# A minibinder for a Sphingomonas zinc-finger domain-containing protein

A phenylalanine on a loop, with a second one almost beside it, is the landmark of this site on a zinc-finger domain-containing protein from an unclassified Sphingomonas. Elsewhere the site presents a tryptophan among arginines. The binder is a helical protein of 80 residues. All structures here are modelled, and every effect on binding is a prediction drawn from them rather than a measurement.

Target sequence, possibly one domain of the protein: MKRTIRHRCGHLQHHDIFTFTAADQTRTELRLERQRCADCMATARAEQAAADRAAIAGYALPPLTGSARQVAWADTIRTERLAKLVRSHPARIAGLAAQVDAKWWIDHRRTPDDALMQSTLSVA

Starting binder: QKFDRKKGIKELLQLYKEILHYADILEGGYPPSFDLFIRLLQDKDFEKKMEAAPDEKLEEGLKKARKLHKEIKKYVEEVQ

Folding the sequences together gives this model.
């Protein structure tokens, strides 16, 4: 069912909502109304990505290797993880950044910070 | 053609499991337009609601599931 939703940010967006029950349709519409619209969320993500890059701008990030899609996704992952670690573990950033295999970053996206830092001790 | 409800439910169950597996692999690395349908599939009562749904709803759900399955599989293949 196509619906126009007024999001928490005040913006209107069209959604094609499929549910098995009318109760779930209503629940979904209410949930969407409490969220920012897709455009506002995309803007917030871009601002966060820029902030993350600024936080680690003083570090040399060697180019990632892999397919174009792997590199694009891994670049986001590496930048986010390093930005979160730079204040608490500034001495670990260069060693982590030296991992250039894009698939490695994708495969370790869920790895906890302490385990991630341990995995690179031998190369640092 | 008459909709085969039993076969349709079996197919939707298979598609649902495969879509959720692909979504887990990607960890949000798919277009936001997939979010609403993936969230529907994550409902703990999905199977009960699907089995109780009228044929018209099952047919619509199958069409959407087939389309999403085809699209999300391409994303997985590009990163593996």
């Amino acid at each position: 069912m196509k619906r126009t939703i007024r999001h928490r940010c005040g913006h209107l967006q069209h959604h094609d909502i499929f549910t098995f029950t009318a109760a779930d349709q209503t629940r979904t519409e209410l949930r969407l109304e409490r969220q920012r619209c897709a455009d506002c969320m995309a803007t917030a993500r871009a601002e966060q990505a820029a902030a993350d890059r600024a936080a680690i701008a003083g570090y040399a990030l060697p180019p990632l290797t892999g397919s174009a899609r792997q590199v694009a996704w891994a670049d986001t992952i590496r930048t986010e993880r390093l930005a979160k670690l730079v204040r608490s573990h500034p001495a670990r950033i260069a060693g982590l950044a030296a991992q250039v295999d894009a698939k490695w970053w994708i495969d370790h996206r869920r790895t906890p910070d302490d385990a991630l830092m341990q995995s690179t001790l031998s190369v640092a | 053609q008459k909709f085969d409800r039993k076969k349709g439910i079996k197919e939707l169950l298979q598609l649902y499991k495969e879509i959720l597996h692909y979504a887990d692999i990607l960890e949000g690395g798919y277009p936001p337009s997939f979010d609403l349908f993936i969230r529907l599939l994550q409902d703990k009562d999905f199977e009960k609601k699907m089995e109780a749904a009228p044929d018209e709803k099952l047919e619509e759900g199958l069409k959407k599931a087939r389309k999403l399955h085809k699209e999300i599989k391409k994303y997985v293949e590009e990163v593996q």

In the starting model, binder helices 2, 3 and 4 gather around target Phe18 and Phe20. The end of helix 1, the following loop and the tip of helix 4 face target Arg69, Trp73, Arg109 and Arg110. Each variant is made from and compared with the reference, the best design up to that point.

## E27D/Y75I

Binder Glu27, in the first loop, lies against target Arg109 and Arg110 and forms salt bridges with them, while Tyr75 in binder helix 4 rests on target Arg69. The variant scores above the starting design and becomes the reference, so both edits carry forward.

Asp27 keeps the salt bridges with a shorter side chain, and Ile75 still meets Arg69. Aspartate may give up less flexibility on pairing, but the gain cannot be assigned to either edit alone.

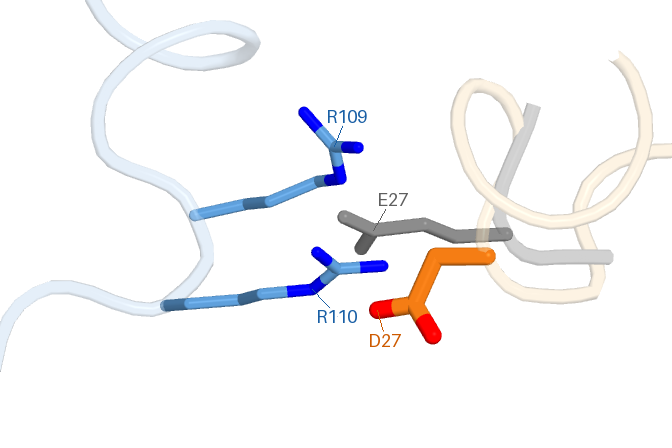
E27D beside target Arg109 and Arg110, with the old side chain gray, the new one orange and target residues blue. Here and below, any dashes link polar atoms that lie close in one sampled model; the text counts only contacts that most of the models share.

## L36S/K57W

Leu36 in binder helix 2 touches target Leu32, and Lys57 in helix 4 donates a hydrogen bond to the backbone of target Thr19. The variant is expected to be a weaker binder, and the reference stays.

Ser36 hydrogen-bonds to target Arg31, while Trp57 spreads over target Thr19, Phe20 and Thr21. These contacts apparently do not repay the loss of a nonpolar leucine pairing and the lysine's hydrogen bond.

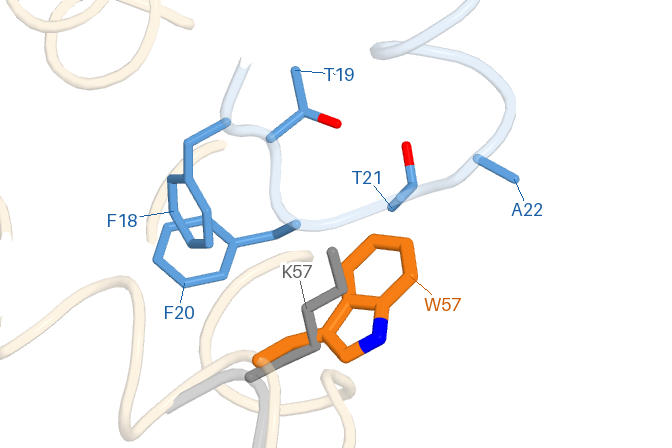
K57W with the target stretch from Phe18 to Ala22.

## L26V/V79W

Leu26, ending binder helix 1, leans on target Trp73. Val79 in helix 4 touches target Arg69 and Trp73, and its backbone hydrogen-bonds to target Gln70. This pair scores below the reference and is dropped.

Val26 hardly reaches Trp73. Trp79 keeps the backbone bond and meets target Trp73 and Ile106, but both it and binder Glu78 lose their packing against Arg69. The large indole may unseat the helix tip, though the shortened residue 26 could also contribute.

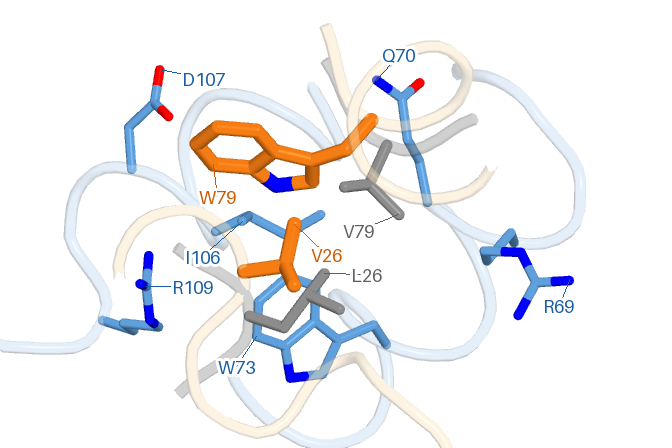
V79W and L26V among target Arg69, Gln70, Trp73, Ile106 and Arg109.

## G29N/G61A

Gly29 in the binder's first loop only grazes target Arg69, and Gly61 in helix 4 only grazes target Phe18. The variant is expected to be a stronger binder and takes over as the reference, with both edits retained.

Asn29 settles against target Trp73 as binder Leu26 loses its close contact there. Ala61 touches target Phe18 and Phe20, and binder Lys57 now does too. The added methyl group plausibly fills a gap, and alanine favors a helix more than glycine does, although its contribution is not separated from that of Asn29.

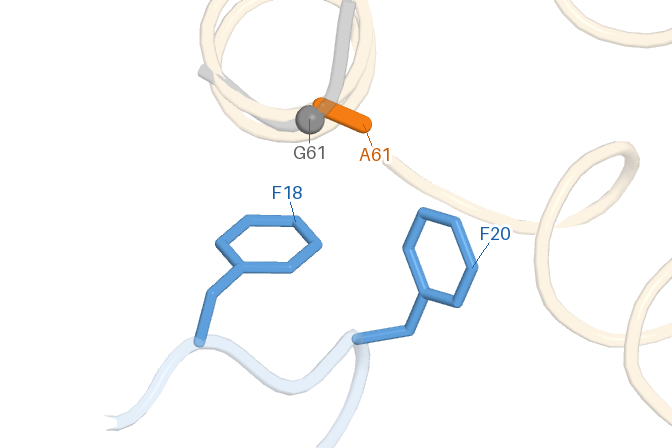
G61A next to target Phe18 and Phe20.

## L40A/M50R

Leu40 in binder helix 2 contacts target Phe18, and Met50 in helix 3 contacts target Phe20. The variant scores far below the reference and is set aside.

The model cannot place this binder reliably, so no new contacts can be described. A likely explanation is that trimming one nonpolar side chain and putting a charge in place of another spoils the pocket around the two rings.

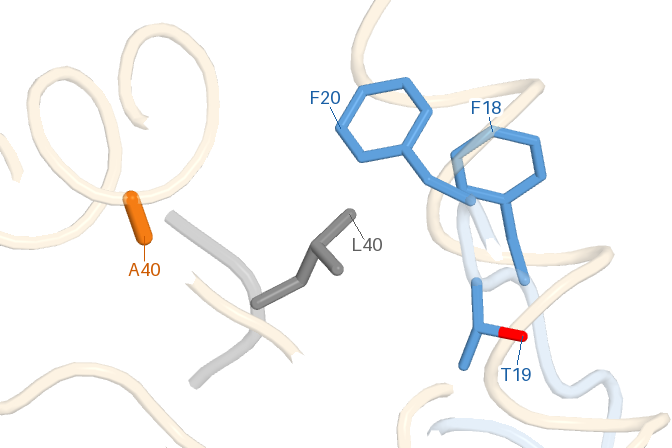
L40A, laid onto the reference pose, near target Phe18, Thr19 and Phe20.

## N29K/K64N

Binder Asn29 rests on target Trp73, while Lys64 in helix 4 lies along target Phe18 and forms a salt bridge with target Asp16. A weaker binder is expected, and neither edit is kept.

Lys29 still touches Trp73, but Asn64 loses the salt bridge and scarcely reaches Phe18. Binder Asp27 also loses its bridge to target Arg109. An added positive charge may disturb a loop that faces arginines, though this variant alone cannot divide the cost between the edits.

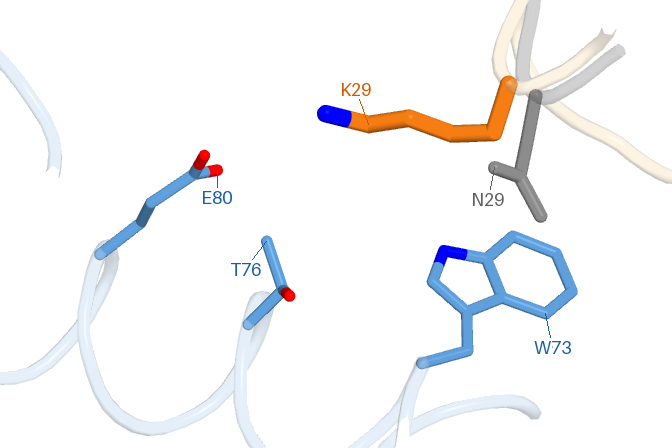
N29K with target Trp73, Thr76 and Glu80.

## D24E/E60D

The binder's Asp24, in helix 1, has only glancing contact with target Arg109, and Glu60 in helix 4 borders target Phe18. The variant scores about level with the reference, which stays in place.

Glu24 remains peripheral and Asp60 still touches Phe18, as might be expected of edits that preserve charge. The salt bridge from binder Lys64 to target Asp16 disappears without evident cost, suggesting that it contributes little.

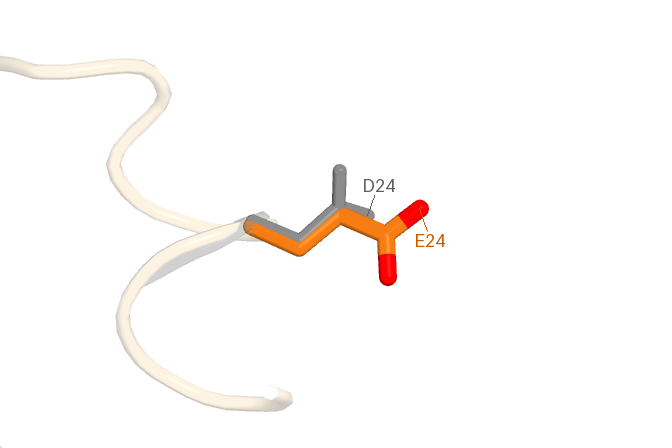
D24E on the binder, with no target residue near enough to be drawn.

## I25V/L36Y

Ile25 in binder helix 1 hydrogen-bonds through its backbone to target Arg109, and binder Leu36 sits against target Leu32. The result scores below the reference and is not carried forward.

Val25 preserves the backbone bond, whereas Tyr36 leaves Leu32 for target Ile17 and Phe18. Both serine and tyrosine at position 36 give up the Leu32 contact in lower-scoring variants. This suggests that leucine fits the spot, although neither replacement is tested alone.

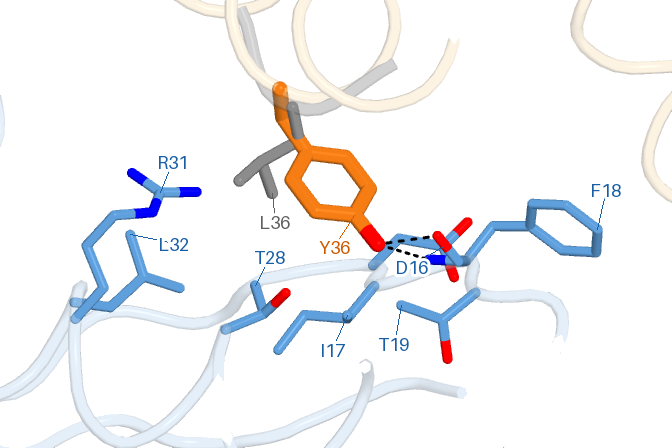
L36Y amid target Ile17, Phe18, Thr28, Arg31 and Leu32.

## I25E/K49M

Binder Ile25 offers its backbone to target Arg109. Lys49 in binder helix 3 lies on target Phe20 and pairs with the target's Asp24. Predicted binding is essentially unchanged, and so the reference stands.

Glu25 makes the same backbone bond, and Met49 keeps the Phe20 contact without the salt bridge. A close approach between binder Asp43 and target Asp24 also disappears, so relief of repulsion may offset the lost attraction.

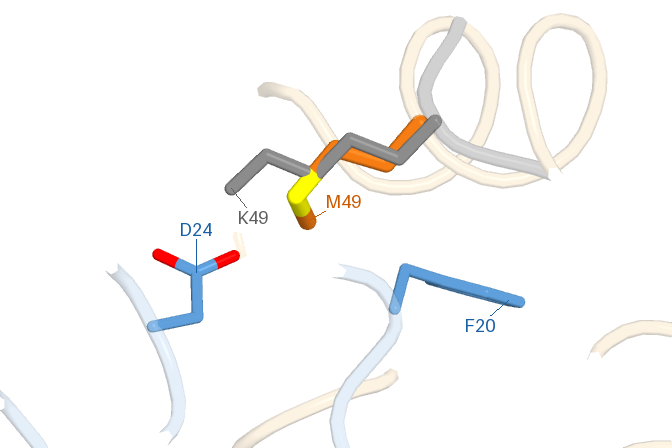
K49M beside target Phe20 and Asp24.

## E60I/K64N

Binder Glu60 and Lys64, a turn apart in helix 4, both flank target Phe18, and the lysine also pairs with target Asp16. The variant scores on a par with the reference and does not replace it.

Ile60 maintains contact with the ring, while Asn64 again loses the bridge and most of its packing. Unless Ile60 compensates, Lys64 appears dispensable, which makes N29K the likelier source of the drop in N29K/K64N.

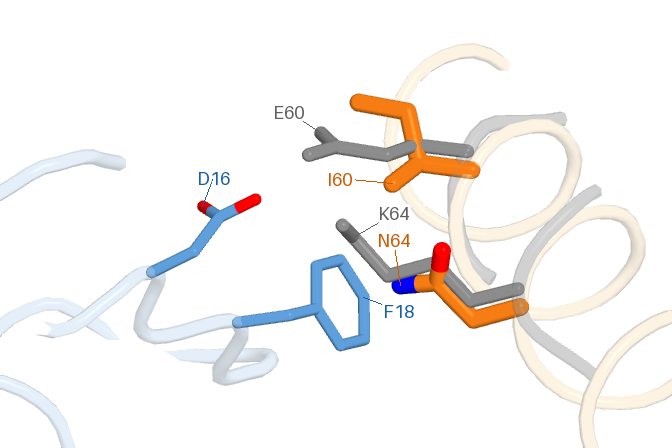
K64N and E60I with target Asp16 and Phe18.

## I25K/A61L

Binder Ile25 has its backbone bond to target Arg109, and binder Ala61 nestles against target Phe18 and Phe20. The variant is expected to bind about as well as the reference, which is retained.

The bond survives with Lys25, as it does with valine and glutamate, consistent with a main-chain role. Leu61 touches both rings, but binder Phe37 loses Phe18 and binder Lys57 loses Phe20. Extra bulk here seems to displace neighbors for no net gain.

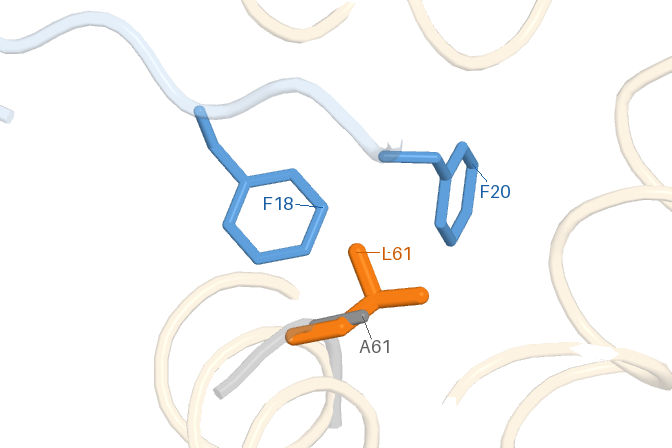
A61L against target Phe18 and Phe20.

## R39D/M50I

Arg39 in binder helix 2 lies against target Arg31 despite their like charges, and binder Met50 touches target Phe20. The variant scores about the same, leaving the reference as it is.

Asp39 turns the repulsion into a salt bridge with no evident benefit, perhaps because water screens these charges. Ile50 keeps the Phe20 contact. Set beside L40A/M50R, this suggests that position 50 can vary while it remains nonpolar.

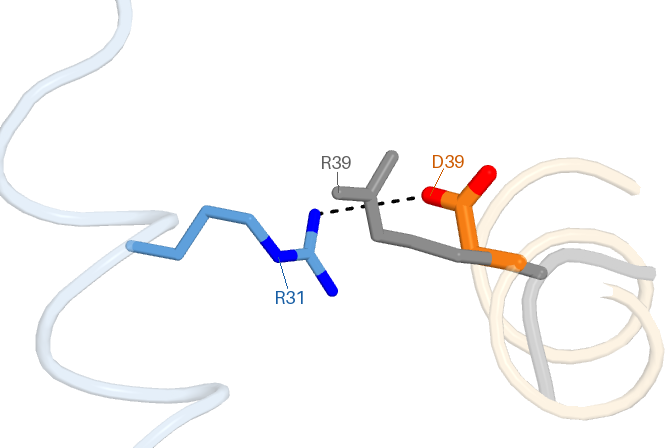
R39D facing target Arg31.

## L26K/F37D

Binder Leu26 now only brushes target Trp73, while Phe37 in binder helix 2 presses against target Phe18. This variant is expected to be a far weaker binder and is discarded.

Lys26 reaches Trp73, and Asp37 leaves Phe18 to form a salt bridge with target Arg31. Binder Asn29 loses Trp73, and binder Leu36 loses target Leu32, so both parts of the interface shift. A carboxylate is costly to bury beside an aromatic ring, making F37D the likelier cause, though L26K may share in it.

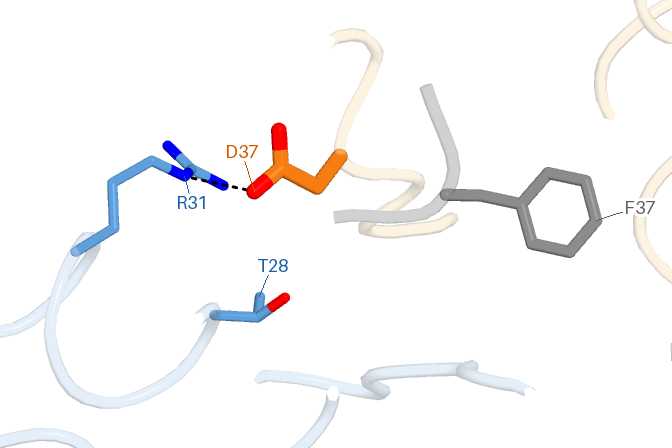
F37D, with the old binder laid onto the new pose, near target Thr28 and Arg31.

## L40F/I75E

Binder Leu40 adjoins target Phe18, and binder Ile75 rests on target Arg69. The pair scores roughly even with the reference and is not adopted.

Phe40 extends across target Phe18, Thr19 and Phe20, and Glu75 forms a salt bridge with Arg69. Position 40 seems to have room for a larger nonpolar group, but the contacts do not explain why these additions bring no gain.

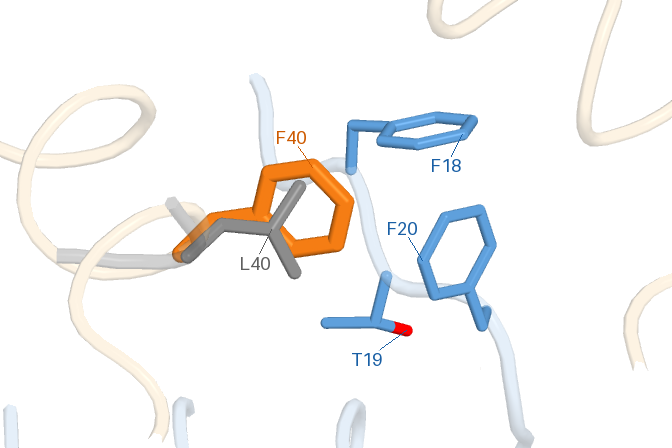
L40F alongside target Phe18, Thr19 and Phe20.

## D27K/D43N

Binder Asp27 pairs with target Arg109 and Arg110, while Asp43, in the loop after binder helix 2, sits near the like-charged target Asp24. The variant scores below the reference, and both edits are left behind.

Lys27 still touches the arginines, but it loses the salt bridges and brings a positive charge close to Arg110. Asn43 makes no lasting target contact. The charge reversal probably costs more than any relief at position 43 returns.

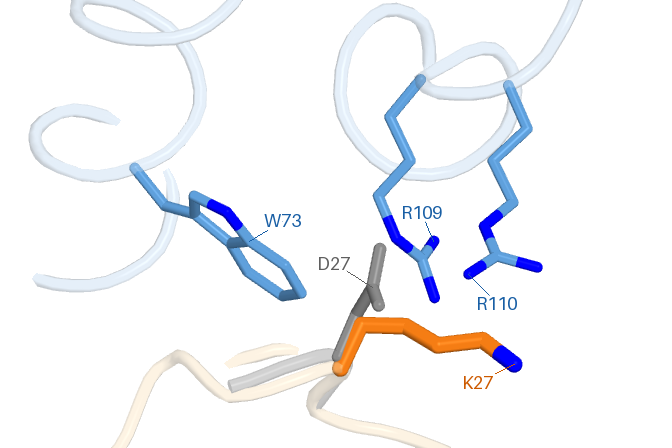
D27K with target Trp73, Arg109 and Arg110.

## N29L/L58M

Binder Asn29 lies against target Trp73, and Leu58 in binder helix 4 is just within reach of target Phe20. A much weaker binder is expected, so the reference holds.

No dependable bound arrangement emerges, and the old contacts do not account for so large a fall. Asparagine and glycine can adopt loop conformations that leucine disfavors, and Leu58 may support the binder's own core, but both explanations are conjecture.

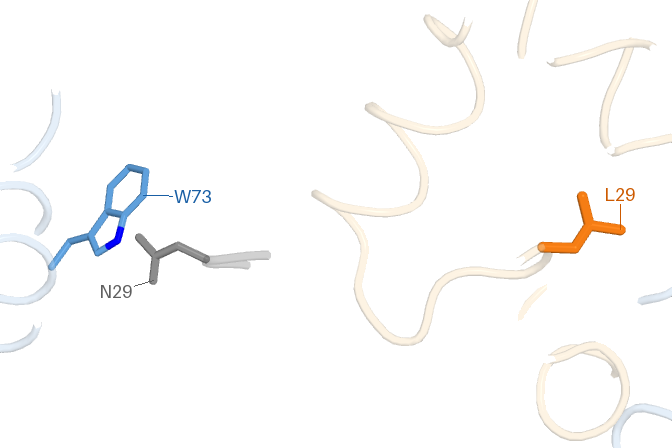
N29L, laid onto the reference pose, beside target Trp73.

## K49F/V79Q

Binder Lys49 touches target Phe20 and pairs with target Asp24. Binder Val79 meets target Arg69 and Trp73, with a backbone bond to target Gln70. The variant scores below the reference and is not kept.

Phe49 contacts target Phe20 and Thr21 without the salt bridge. Gln79 retains valine's contacts, but binder Glu78 no longer lies against Arg69, and binder Ile25 loses its bond to target Arg109. Since Met49 gives up the same bridge with no net penalty, the bulky ring at 49 or the longer polar side chain at 79 is a more plausible cause.

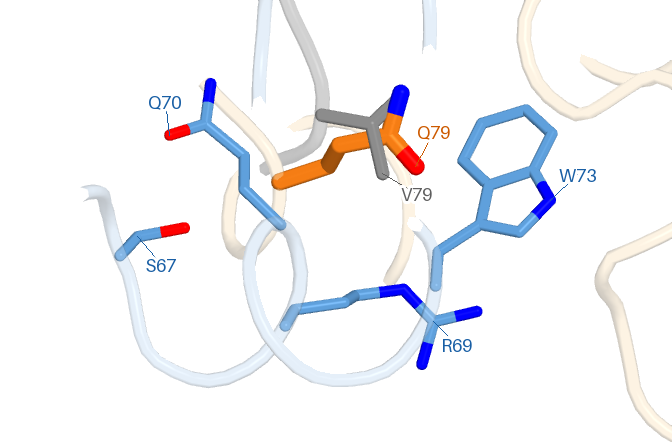
V79Q among target Ser67, Arg69, Gln70 and Trp73.

## E27D/G29N/G61A/Y75I

The best design of the series combines E27D/Y75I with G29N/G61A. It scores far above the start, and its interface is predicted with confidence.

Final binder: QKFDRKKGIKELLQLYKEILHYADILDGNYPPSFDLFIRLLQDKDFEKKMEAAPDEKLEEALKKARKLHKEIKKIVEEVQ

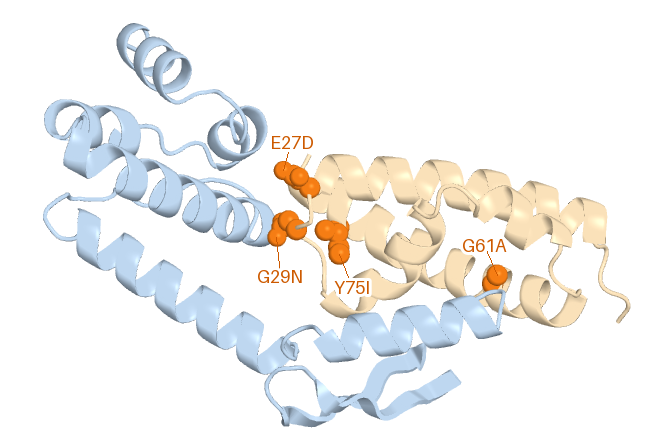
The whole final complex, with the target pale blue, the binder pale orange and the side chains that differ from the start as orange spheres.

## What this target wants from a binder

The predictions favor a nonpolar enclosure for target Phe18 and Phe20, built from binder Phe37, Leu40, Phe46, Met50 and Ala61. At its rim, binder Leu36 meets target Leu32 and binder Lys57 bonds to the backbone of target Thr19. Phenylalanine at 40, isoleucine at 50 and leucine at 61 are tolerated without gain.

On the arginine-rich side, they favor an acidic binder residue at 27 for target Arg109 and Arg110, asparagine at 29 against target Trp73, and compact valine at 79. Isoleucine or glutamate at 75 can face target Arg69. Binder position 25 accepts varied side chains, and salt bridges from 39, 49 and 64 appear optional.

Because the edits come in pairs, these preferences are inferences. The predictions argue against positive charge at binder positions 27 and 29, leucine at 29, larger side chains at 79 and replacements at 36 that abandon target Leu32. Above all, they argue against hollowing out or charging the pocket at 37, 40 and 50 that receives the target's phenylalanines.